The target is a bacterial GIY-YIG domain-containing protein, or possibly one domain of it: MPDKNWSSYLLKCSDGSLYCGVTKNMENRLIKHNEGTASKDTRSRLPVKLAAIKGDFTKREAFHLEYQIKNTPTHKKIATLNDWKPEN

The starting binder is a nanobody: QVQLVESGGGLVQAGDSLRLSCAASGRISSNSIMGWFRQALGKEREFVAVIIGNKVQAYYTDSVKGRFTISRDNAKNTVYLQMNSLKPEDTAVYYCARLLGYDVDPGYKSSGYHYWGQGTQVTVSS

Here is the predicted structure of the unmutated complex.
């Protein structure tokens, strides 16, 4: 059975934009973002705060959701994360 | 399968403290979203607190900020809610939960949770 320890998350950046990522450890990942060592996108828009998270996913599920959110307009990203369900 | 068992509730006076415990039967990963909810008589179940990770990502409903502290002990596979300066409006059945997701700013409903405990009654008399 694939591990279900992945999460998809949204960060609120300093400019009001939403950054989407995936992780197995949200606490560490948020620290790395705010240290400026996680992504070019967030480094130019610090500080970042967690806006939403959804977990208990396999790696495949988390990356699938990330892909869908990245193709979604900003004002719909949180709703997309919240309404998304893994395939059975 | 994860089972959640709450304990530590009881009858106390306003201003008292209680600590609730939530023991999980299965391992909780470092990325698990664990929370506390409560339901007062005649009201809907409401969010109280959530913890993600061990130290830095705890979030609270406004009415309990500064009074309640959520924490977890991974070695004991247990989540805690320390409740200080209790008020009569804190009277409710308190439920531990493992949540699928959490919205920080809008206070999104907890419709994505996977597992609930049976609840523990907290009664605060004036």
């Amino acid at each position: 059975m694939p591990d279900k320890n992945w999460s998809s998350y949204l960060l609120k950046c300093s400019d009001g934009s939403l950054y989407c990522g995936v992780t197995k450890n949200m606490e560490n990942r948020l620290i790395k973002h705010n240290e400026g060592t996680a992504s070019k996108d967030t480094r130019s828009r610090l500080p970042v705060k967690l806006a939403a998270i959804k977990g208990d996913f396999t790696k495949r599920e988390a990356f699938h959701l990330e892909y869908q959110i990245k193709n979604t307009p900003t004002h719909k990203k949180i709703a997309t994360l919240n309404d998304w369900k893994p395939e059975n | 399968q994860v089972q959640l068992v709450e304990s530590g509730g009881g009858l106390v006076q306003a201003g008292d403290s209680l600590r609730l415990s939530c023991a999980a039967s299965g391992r909780i990963s470092s990325n698990s979203i664990m929370g506390w909810f409560r339901q007062a008589l005649g009201k809907e179940r409401e969010f109280v607190a959530v913890i993600i990770g061990n130290k830095v990502q705890a979030y609270y409903t406004d009415s309990v900020k500064g009074r309640f502290t959520i924490s977890r002990d991974n070695a004991k596979n247990t989540v805690y809610l320390q409740m200080n300066s209790l008020k009569p409006e804190d009277t409710a059945v308190y439920y531990c939960a493992r949540l699928l997701g959490y919205d920080v700013d809008p206070g999104y409903k907890s419709s994505g949770y996977h597992y609930w405990g049976q609840g523990t009654q907290v009664t605060v008399s004036s």

Numbering is sequential along each chain, without an antibody scheme. The target's site spans strand residues Ser7, Thr23 and Leu50 to Lys54, loop residues including Lys24, Asn25, Gly55 and Asp56, and helical residues Met26, Glu27, Leu30, Ile78, Leu81 and Asn82.

Every structure and binding effect described here is a computed prediction, not a measurement. Each variant is built on the best design so far, called the template, and compared with it.

## Positions 53, 98, 102 and 103

Is it beneficial, detrimental or neutral to change glycine 53 to serine, arginine 98 to leucine, tyrosine 102 to aspartate and aspartate 103 to threonine? Strongly detrimental, by prediction, with no reliable pose. Leucine cannot keep Arg98's salt bridge to target Asp56, and Asp103's hydrogen bond to target Asn82 is also at risk, but no single replacement can be blamed.

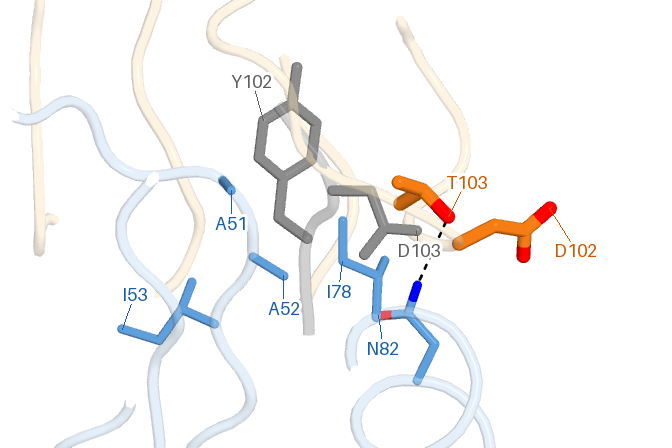
Aspartate 103 to threonine and tyrosine 102 to aspartate near target Ile53 and Asn82, with old side chains gray, new ones orange and target residues blue. Here and below, any dashes link polar atoms that lie close in one sampled model; some don't hold up in repeat predictions, and the text doesn't count them.

## Position 52

Would isoleucine 52 to glutamate help or hurt? It hurts predicted binding badly, leaving no convincing complex. Binder Ile52 rests against target Met26 and Ile53, and burying a charge between these nonpolar groups is probably costly.

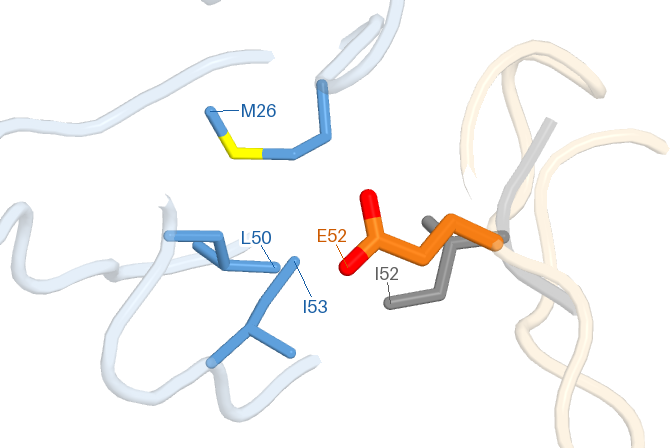
Isoleucine 52 to glutamate, overlaid on the template's pose, near target Met26, Leu50 and Ile53.

## Position 33

What happens to affinity with isoleucine 33 to aspartate? Predicted affinity falls sharply, and the pose becomes uncertain. Binder Ile33 also leans on target Ile53, whose hydrocarbon side chain offers a carboxylate nothing to make up for lost water.

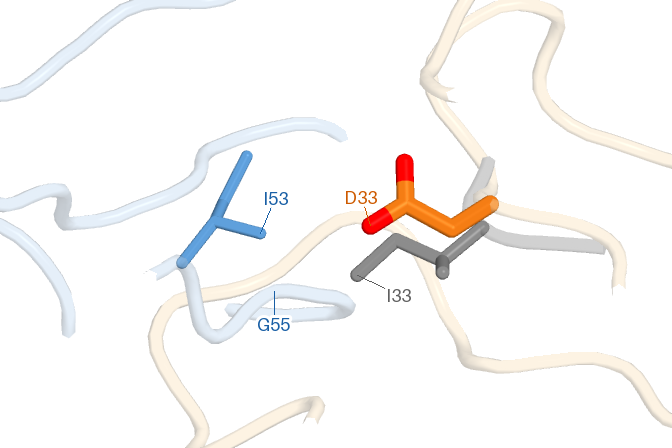
Isoleucine 33 to aspartate, overlaid on the template's pose, near target Ile53 and Gly55.

## Position 99

Should we expect leucine 99 to valine to boost binding? No, expect a steep decline, with no dependable pose. Binder Leu99 only grazes target Asp56, so its contacts do not explain this. It may help shape CDR3.

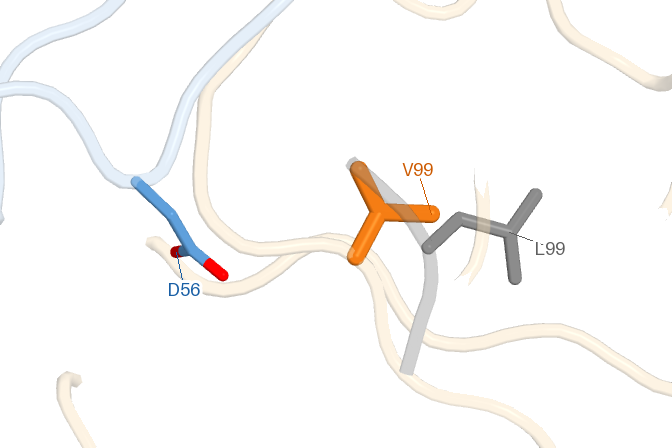
Leucine 99 to valine, overlaid on the template's pose, near target Asp56.

## Positions 33, 56, 99 and 100

What's the verdict on isoleucine 33 to valine, valine 56 to isoleucine, leucine 99 to glycine and leucine 100 to methionine? Unfavorable: far weaker predicted binding and no settled pose. Valine may reach target Ile53 less well, and glycine may loosen the loop beside Leu100's backbone bond to target Gly55. The effects cannot be separated.

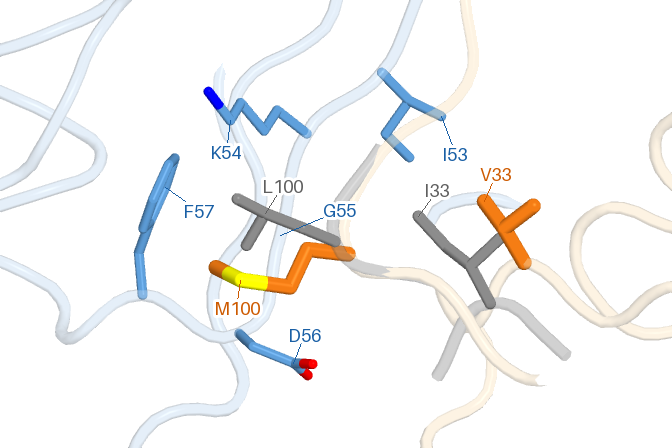
Leucine 100 to methionine and isoleucine 33 to valine, with target Ile53 through Phe57.

## Position 104

Which label fits valine 104 to leucine: beneficial, detrimental or neutral? Severely detrimental in the prediction, which finds no trustworthy pose. Binder Val104 nestles against target Leu50 and Ala51 and pairs its backbone with Ala51. A longer side chain may push those backbones apart.

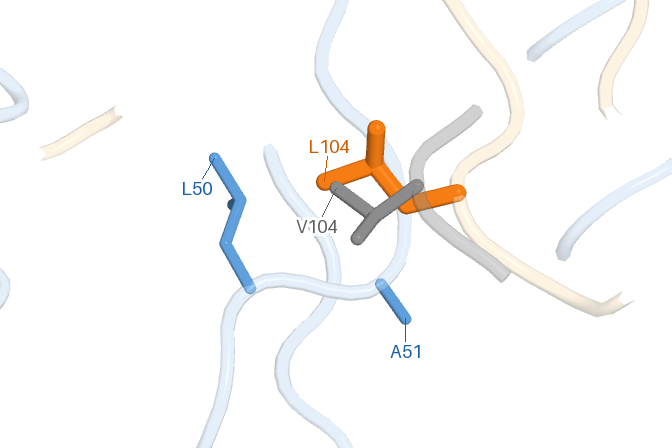
Valine 104 to leucine beside target Leu50 and Ala51.

## Position 102

Would tyrosine 102 to phenylalanine help or hurt? It helps predicted binding, and this variant becomes the template. Either residue pairs its backbone with target Ile53, so the hydroxyl appears dispensable. Binder Gln57 gains a hydrogen bond to the backbone of target Glu27, but the local contacts do not explain the improvement.

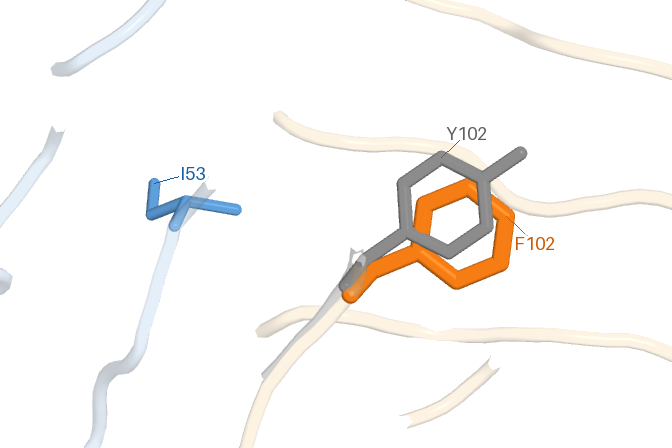
Tyrosine 102 to phenylalanine beside target Ile53.

## Position 112

How does affinity respond to glycine 112 to aspartate? Computed affinity plunges, and no credible pose remains. Binder Gly112 has no lasting target contact to account for this. CDR3 may need a backbone shape that glycine adopts easily.

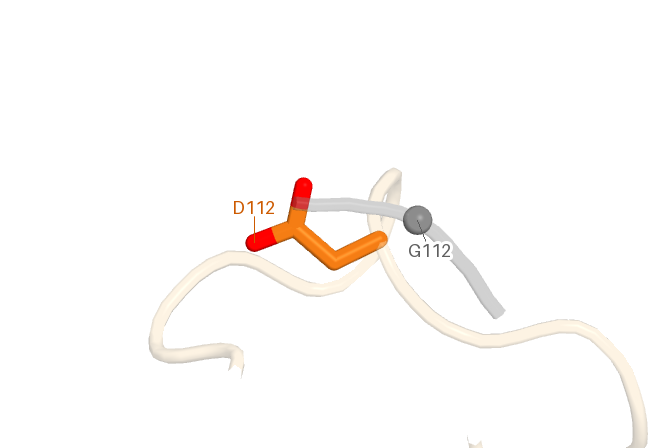
Glycine 112 to aspartate, overlaid on the template's pose, with no target residue close enough to draw.

## Position 53

Should we expect a boost from glycine 53 to alanine? No, a large decline is predicted, without a reliable pose. Binder Gly53 just brushes target Glu27 and precedes three residues whose backbones bond to it. Even a methyl may distort this turn, which would also fit the earlier serine result.

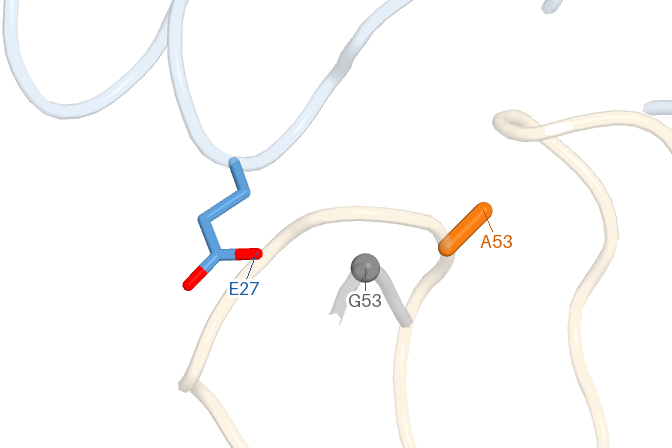
Glycine 53 to alanine, overlaid on the template's pose, near target Glu27.

## Positions 54, 100, 103 and 106

What's the verdict on asparagine 54 to proline, leucine 100 to glycine, aspartate 103 to asparagine and proline 106 to isoleucine? Unfavorable: weaker modelled binding. Proline has no backbone NH to donate and merely rests against target Glu27, while binder Val56 and Gln57 also lose their bonds to that residue. Gly100 keeps the backbone pairing but gives up packing against target Lys54, and Asn103 loses the bond to target Asn82. Any of these losses may contribute.

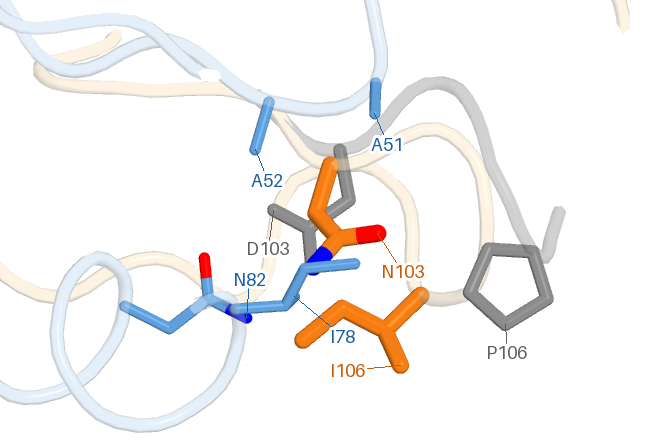
Aspartate 103 to asparagine and proline 106 to isoleucine, with target Ala51, Ala52, Ile78 and Asn82.

## Positions 32, 56, 104 and 106

Beneficial, detrimental or neutral: serine 32 to tyrosine, valine 56 to asparagine, valine 104 to methionine and proline 106 to valine? Highly detrimental, as computed, with the pose unresolved. Methionine again lengthens the side chain facing target Leu50 and Ala51, although the other replacements could matter as much.

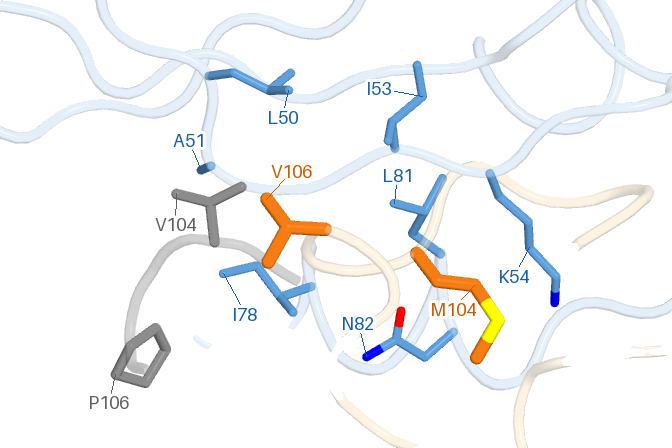
Valine 104 to methionine and proline 106 to valine, overlaid on the template's pose, with target residues including Leu50 and Ala51.

## Positions 52, 101, 105 and 111

Would isoleucine 52 to arginine, glycine 101 to arginine, aspartate 105 to asparagine and serine 111 to isoleucine help or hurt? They greatly hurt predicted binding, and no firm pose emerges. A charge again faces target Met26 and Ile53. Asn105 cannot keep the salt bridge to target Lys12, nor Ile111 a side-chain hydrogen bond to target Asn82, so several causes are plausible.

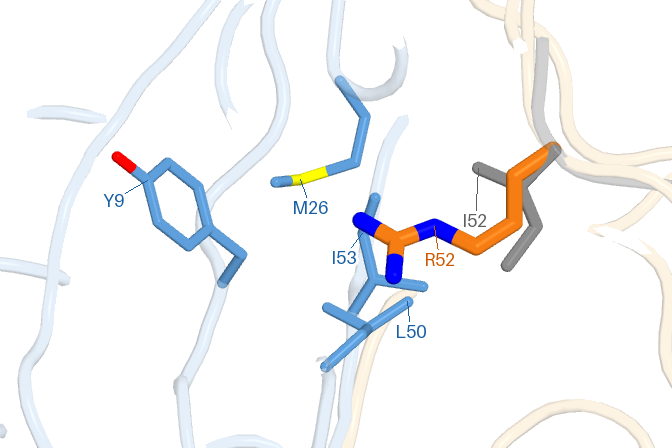
Isoleucine 52 to arginine, overlaid on the template's pose, near target Tyr9, Met26, Leu50 and Ile53.

## Position 31

What happens to affinity with asparagine 31 to arginine? Predicted affinity holds about steady, and the template stays. Binder Asn31 hydrogen-bonds to target Ser7 and the backbones of Thr23 and Met26. Arginine instead bonds to the backbone of target Lys24 and lies against Asn25, apparently an even trade.

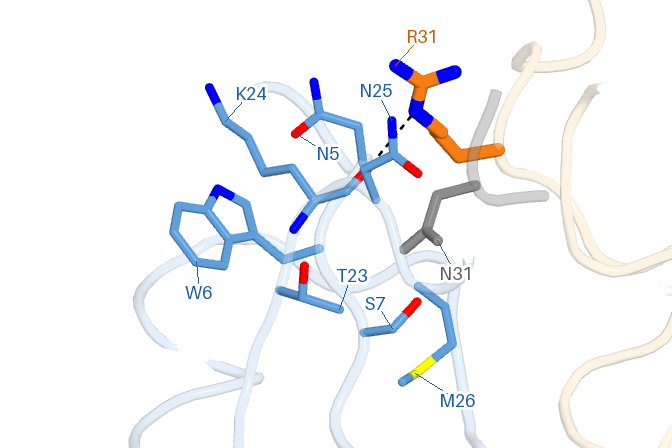
Asparagine 31 to arginine near target Ser7 and Thr23 through Met26.

## Position 32

Should we expect serine 32 to isoleucine to strengthen binding? No, expect a decline. Serine's light touch on target Asp56 disappears, and neighboring Asn31 loses its bond to the backbone of target Met26. The bulkier side chain may nudge CDR1 out of place.

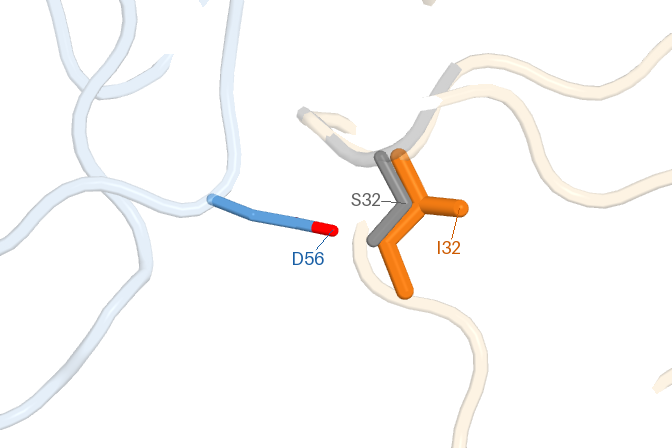
Serine 32 to isoleucine near target Asp56.

## Positions 54 to 57

What's the verdict on asparagine 54 to isoleucine, lysine 55 to glycine, valine 56 to serine and glutamine 57 to isoleucine? Favorable: stronger predicted binding, and all four enter the template. Binder residues 54 to 56 keep their backbone bonds to target Glu27, and Ser56 adds a side-chain bond. Ile57 gives up glutamine's hydrogen bond but extends the packing from target Met26 and Glu27 to Leu30. Together, these gains seem to outweigh lost packing against target Leu50 and Lys54.

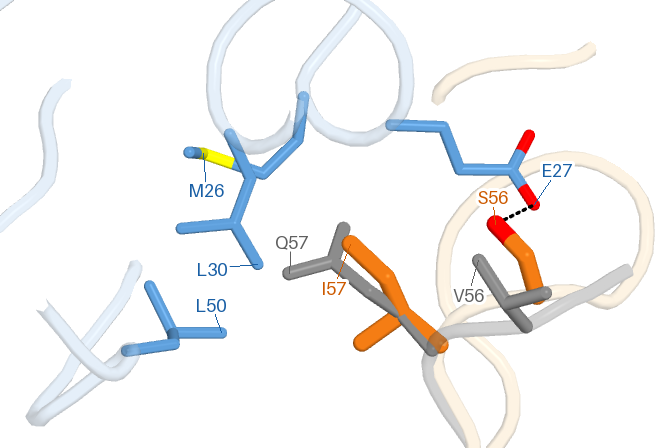
Glutamine 57 to isoleucine and valine 56 to serine, with target Met26, Glu27, Leu30 and Leu50.

## Positions 56, 59, 98 and 101

Is it beneficial, detrimental or neutral to change serine 56 to asparagine, tyrosine 59 to aspartate, arginine 98 to isoleucine and glycine 101 to serine? Very detrimental, by prediction. Asn56 loses serine's bonds to target Glu27, and the salt bridge to target Asp56 vanishes. The pose shifts, and binder Asn31 and Ile33 lose contacts too, perhaps because two polar anchors go at once.

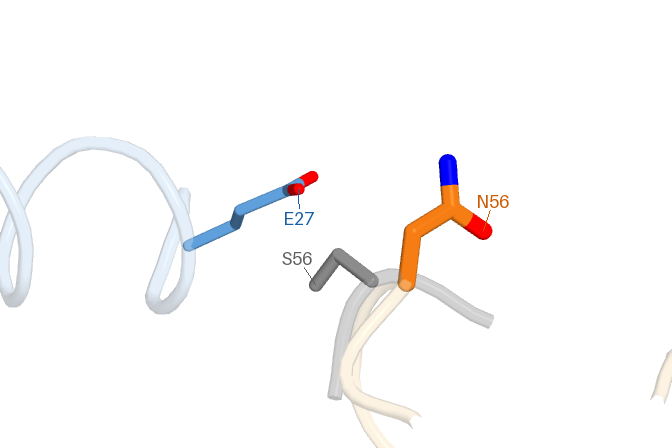
Serine 56 to asparagine near target Glu27, with the old binder overlaid on the new pose.

## Positions 29, 98 and 102

Would serine 29 to glycine, arginine 98 to glutamine and phenylalanine 102 to tyrosine help or hurt? They hurt modelled binding. Tyr102 gains contacts with target Ile53, Lys54, Leu81 and Asn82, but uncharged Gln98 loses the salt bridge to target Asp56. Contacts with target Met26 and Glu27 also thin out. Gains in one place apparently fail to repay the losses elsewhere.

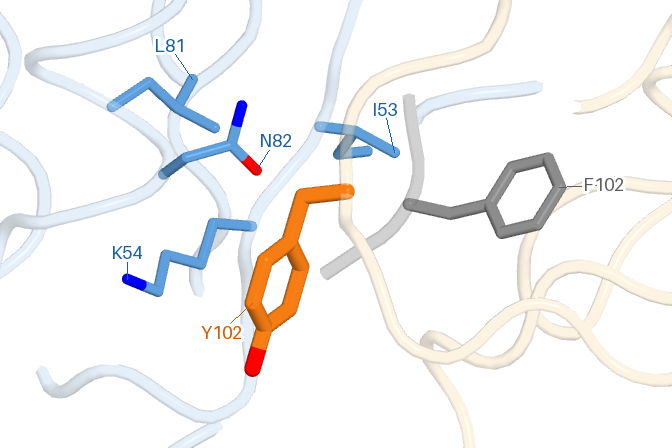
Phenylalanine 102 to tyrosine, with target Ile53, Lys54, Leu81 and Asn82.

## Positions 28, 101 and 108

What happens to affinity with isoleucine 28 to leucine, glycine 101 to phenylalanine and tyrosine 108 to glycine? Predicted affinity rises, and all three join the template. Where glycine hardly met the target, Phe101 lies against its Ala52, Lys54, Leu81 and Asn82, although binder Asp103 and Asp105 lose polar contacts. The ring is a plausible contributor, since positions 28 and 108 make no lasting contact, but it is never tested alone.

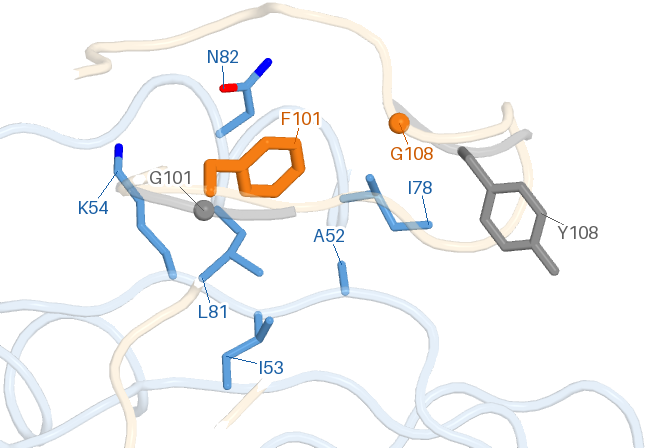
Glycine 101 to phenylalanine and tyrosine 108 to glycine, with target residues including Ala52, Lys54, Leu81 and Asn82.

## Positions 31, 54, 103 and 104

Should we expect a boost from asparagine 31 to lysine, isoleucine 54 to leucine, aspartate 103 to serine and valine 104 to serine? No, a decline is predicted. Leu54 keeps the bond to target Glu27, and both serines bond to the target's strand backbone. However, Lys31 makes none of asparagine's hydrogen bonds, and Ser104 loses valine's packing against target Leu50 and Ala51. Those losses probably dominate.

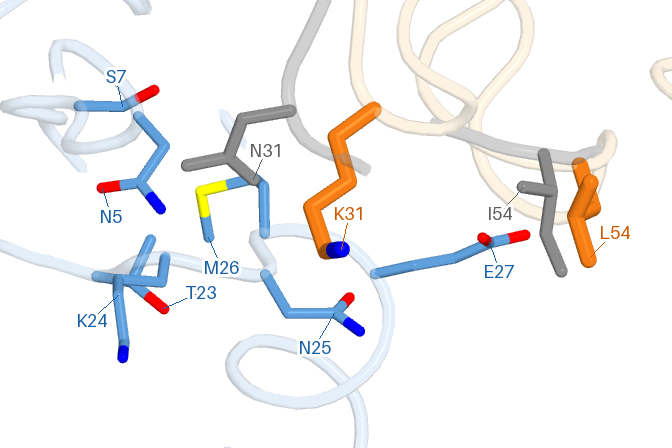
Asparagine 31 to lysine and isoleucine 54 to leucine, with target residues including Ser7 and Thr23 through Glu27.

## What the target wants

The best design carries Leu28, Ile54, Gly55, Ser56, Ile57, Phe101, Phe102 and Gly108. It is predicted to bind far better than the start, with a confidently modelled interface: QVQLVESGGGLVQAGDSLRLSCAASGRLSSNSIMGWFRQALGKEREFVAVIIGIGSIAYYTDSVKGRFTISRDNAKNTVYLQMNSLKPEDTAVYYCARLLFFDVDPGGKSSGYHYWGQGTQVTVSS

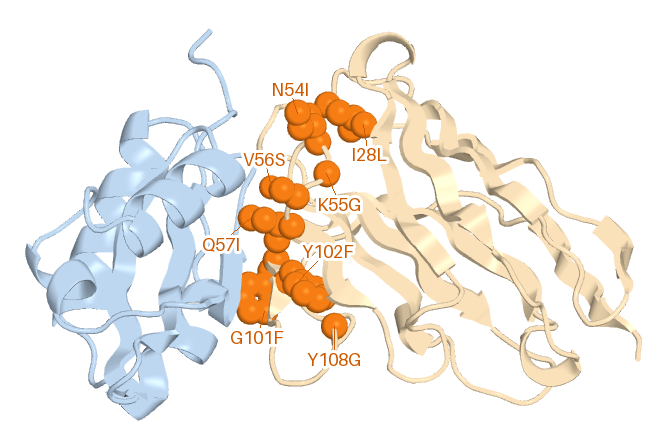
The whole final complex, with the target pale blue, the binder pale orange and side chains that differ from the start as orange spheres.

The predictions favor a CDR3 that pairs its backbone, at positions 100, 102 and 104, with target Gly55, Ile53 and Ala51. They favor compact valine at 104, phenylalanine at 102 and, less certainly, another ring at 101 reaching toward target Leu81. Binder positions 33, 52 and 57 suit nonpolar side chains covering target Ile53, Met26 and Leu30.

Around this core, the favored designs offer target Glu27 the backbone of binder residues 54 to 56 and a serine hydroxyl. Position 31 suits a hydrogen-bonding side chain, asparagine or arginine, and Ser111 bonds to target Asn82. Arg98 pairs with target Asp56, and every variant lacking it fares worse, though always alongside other replacements.

The predictions argue against charges at binder positions 33 and 52, longer side chains at 104, bulk at 32 and probably proline at 54. They also favor keeping Gly53, Leu99 and Gly112, which have little or no target contact yet may hold the loops in shape.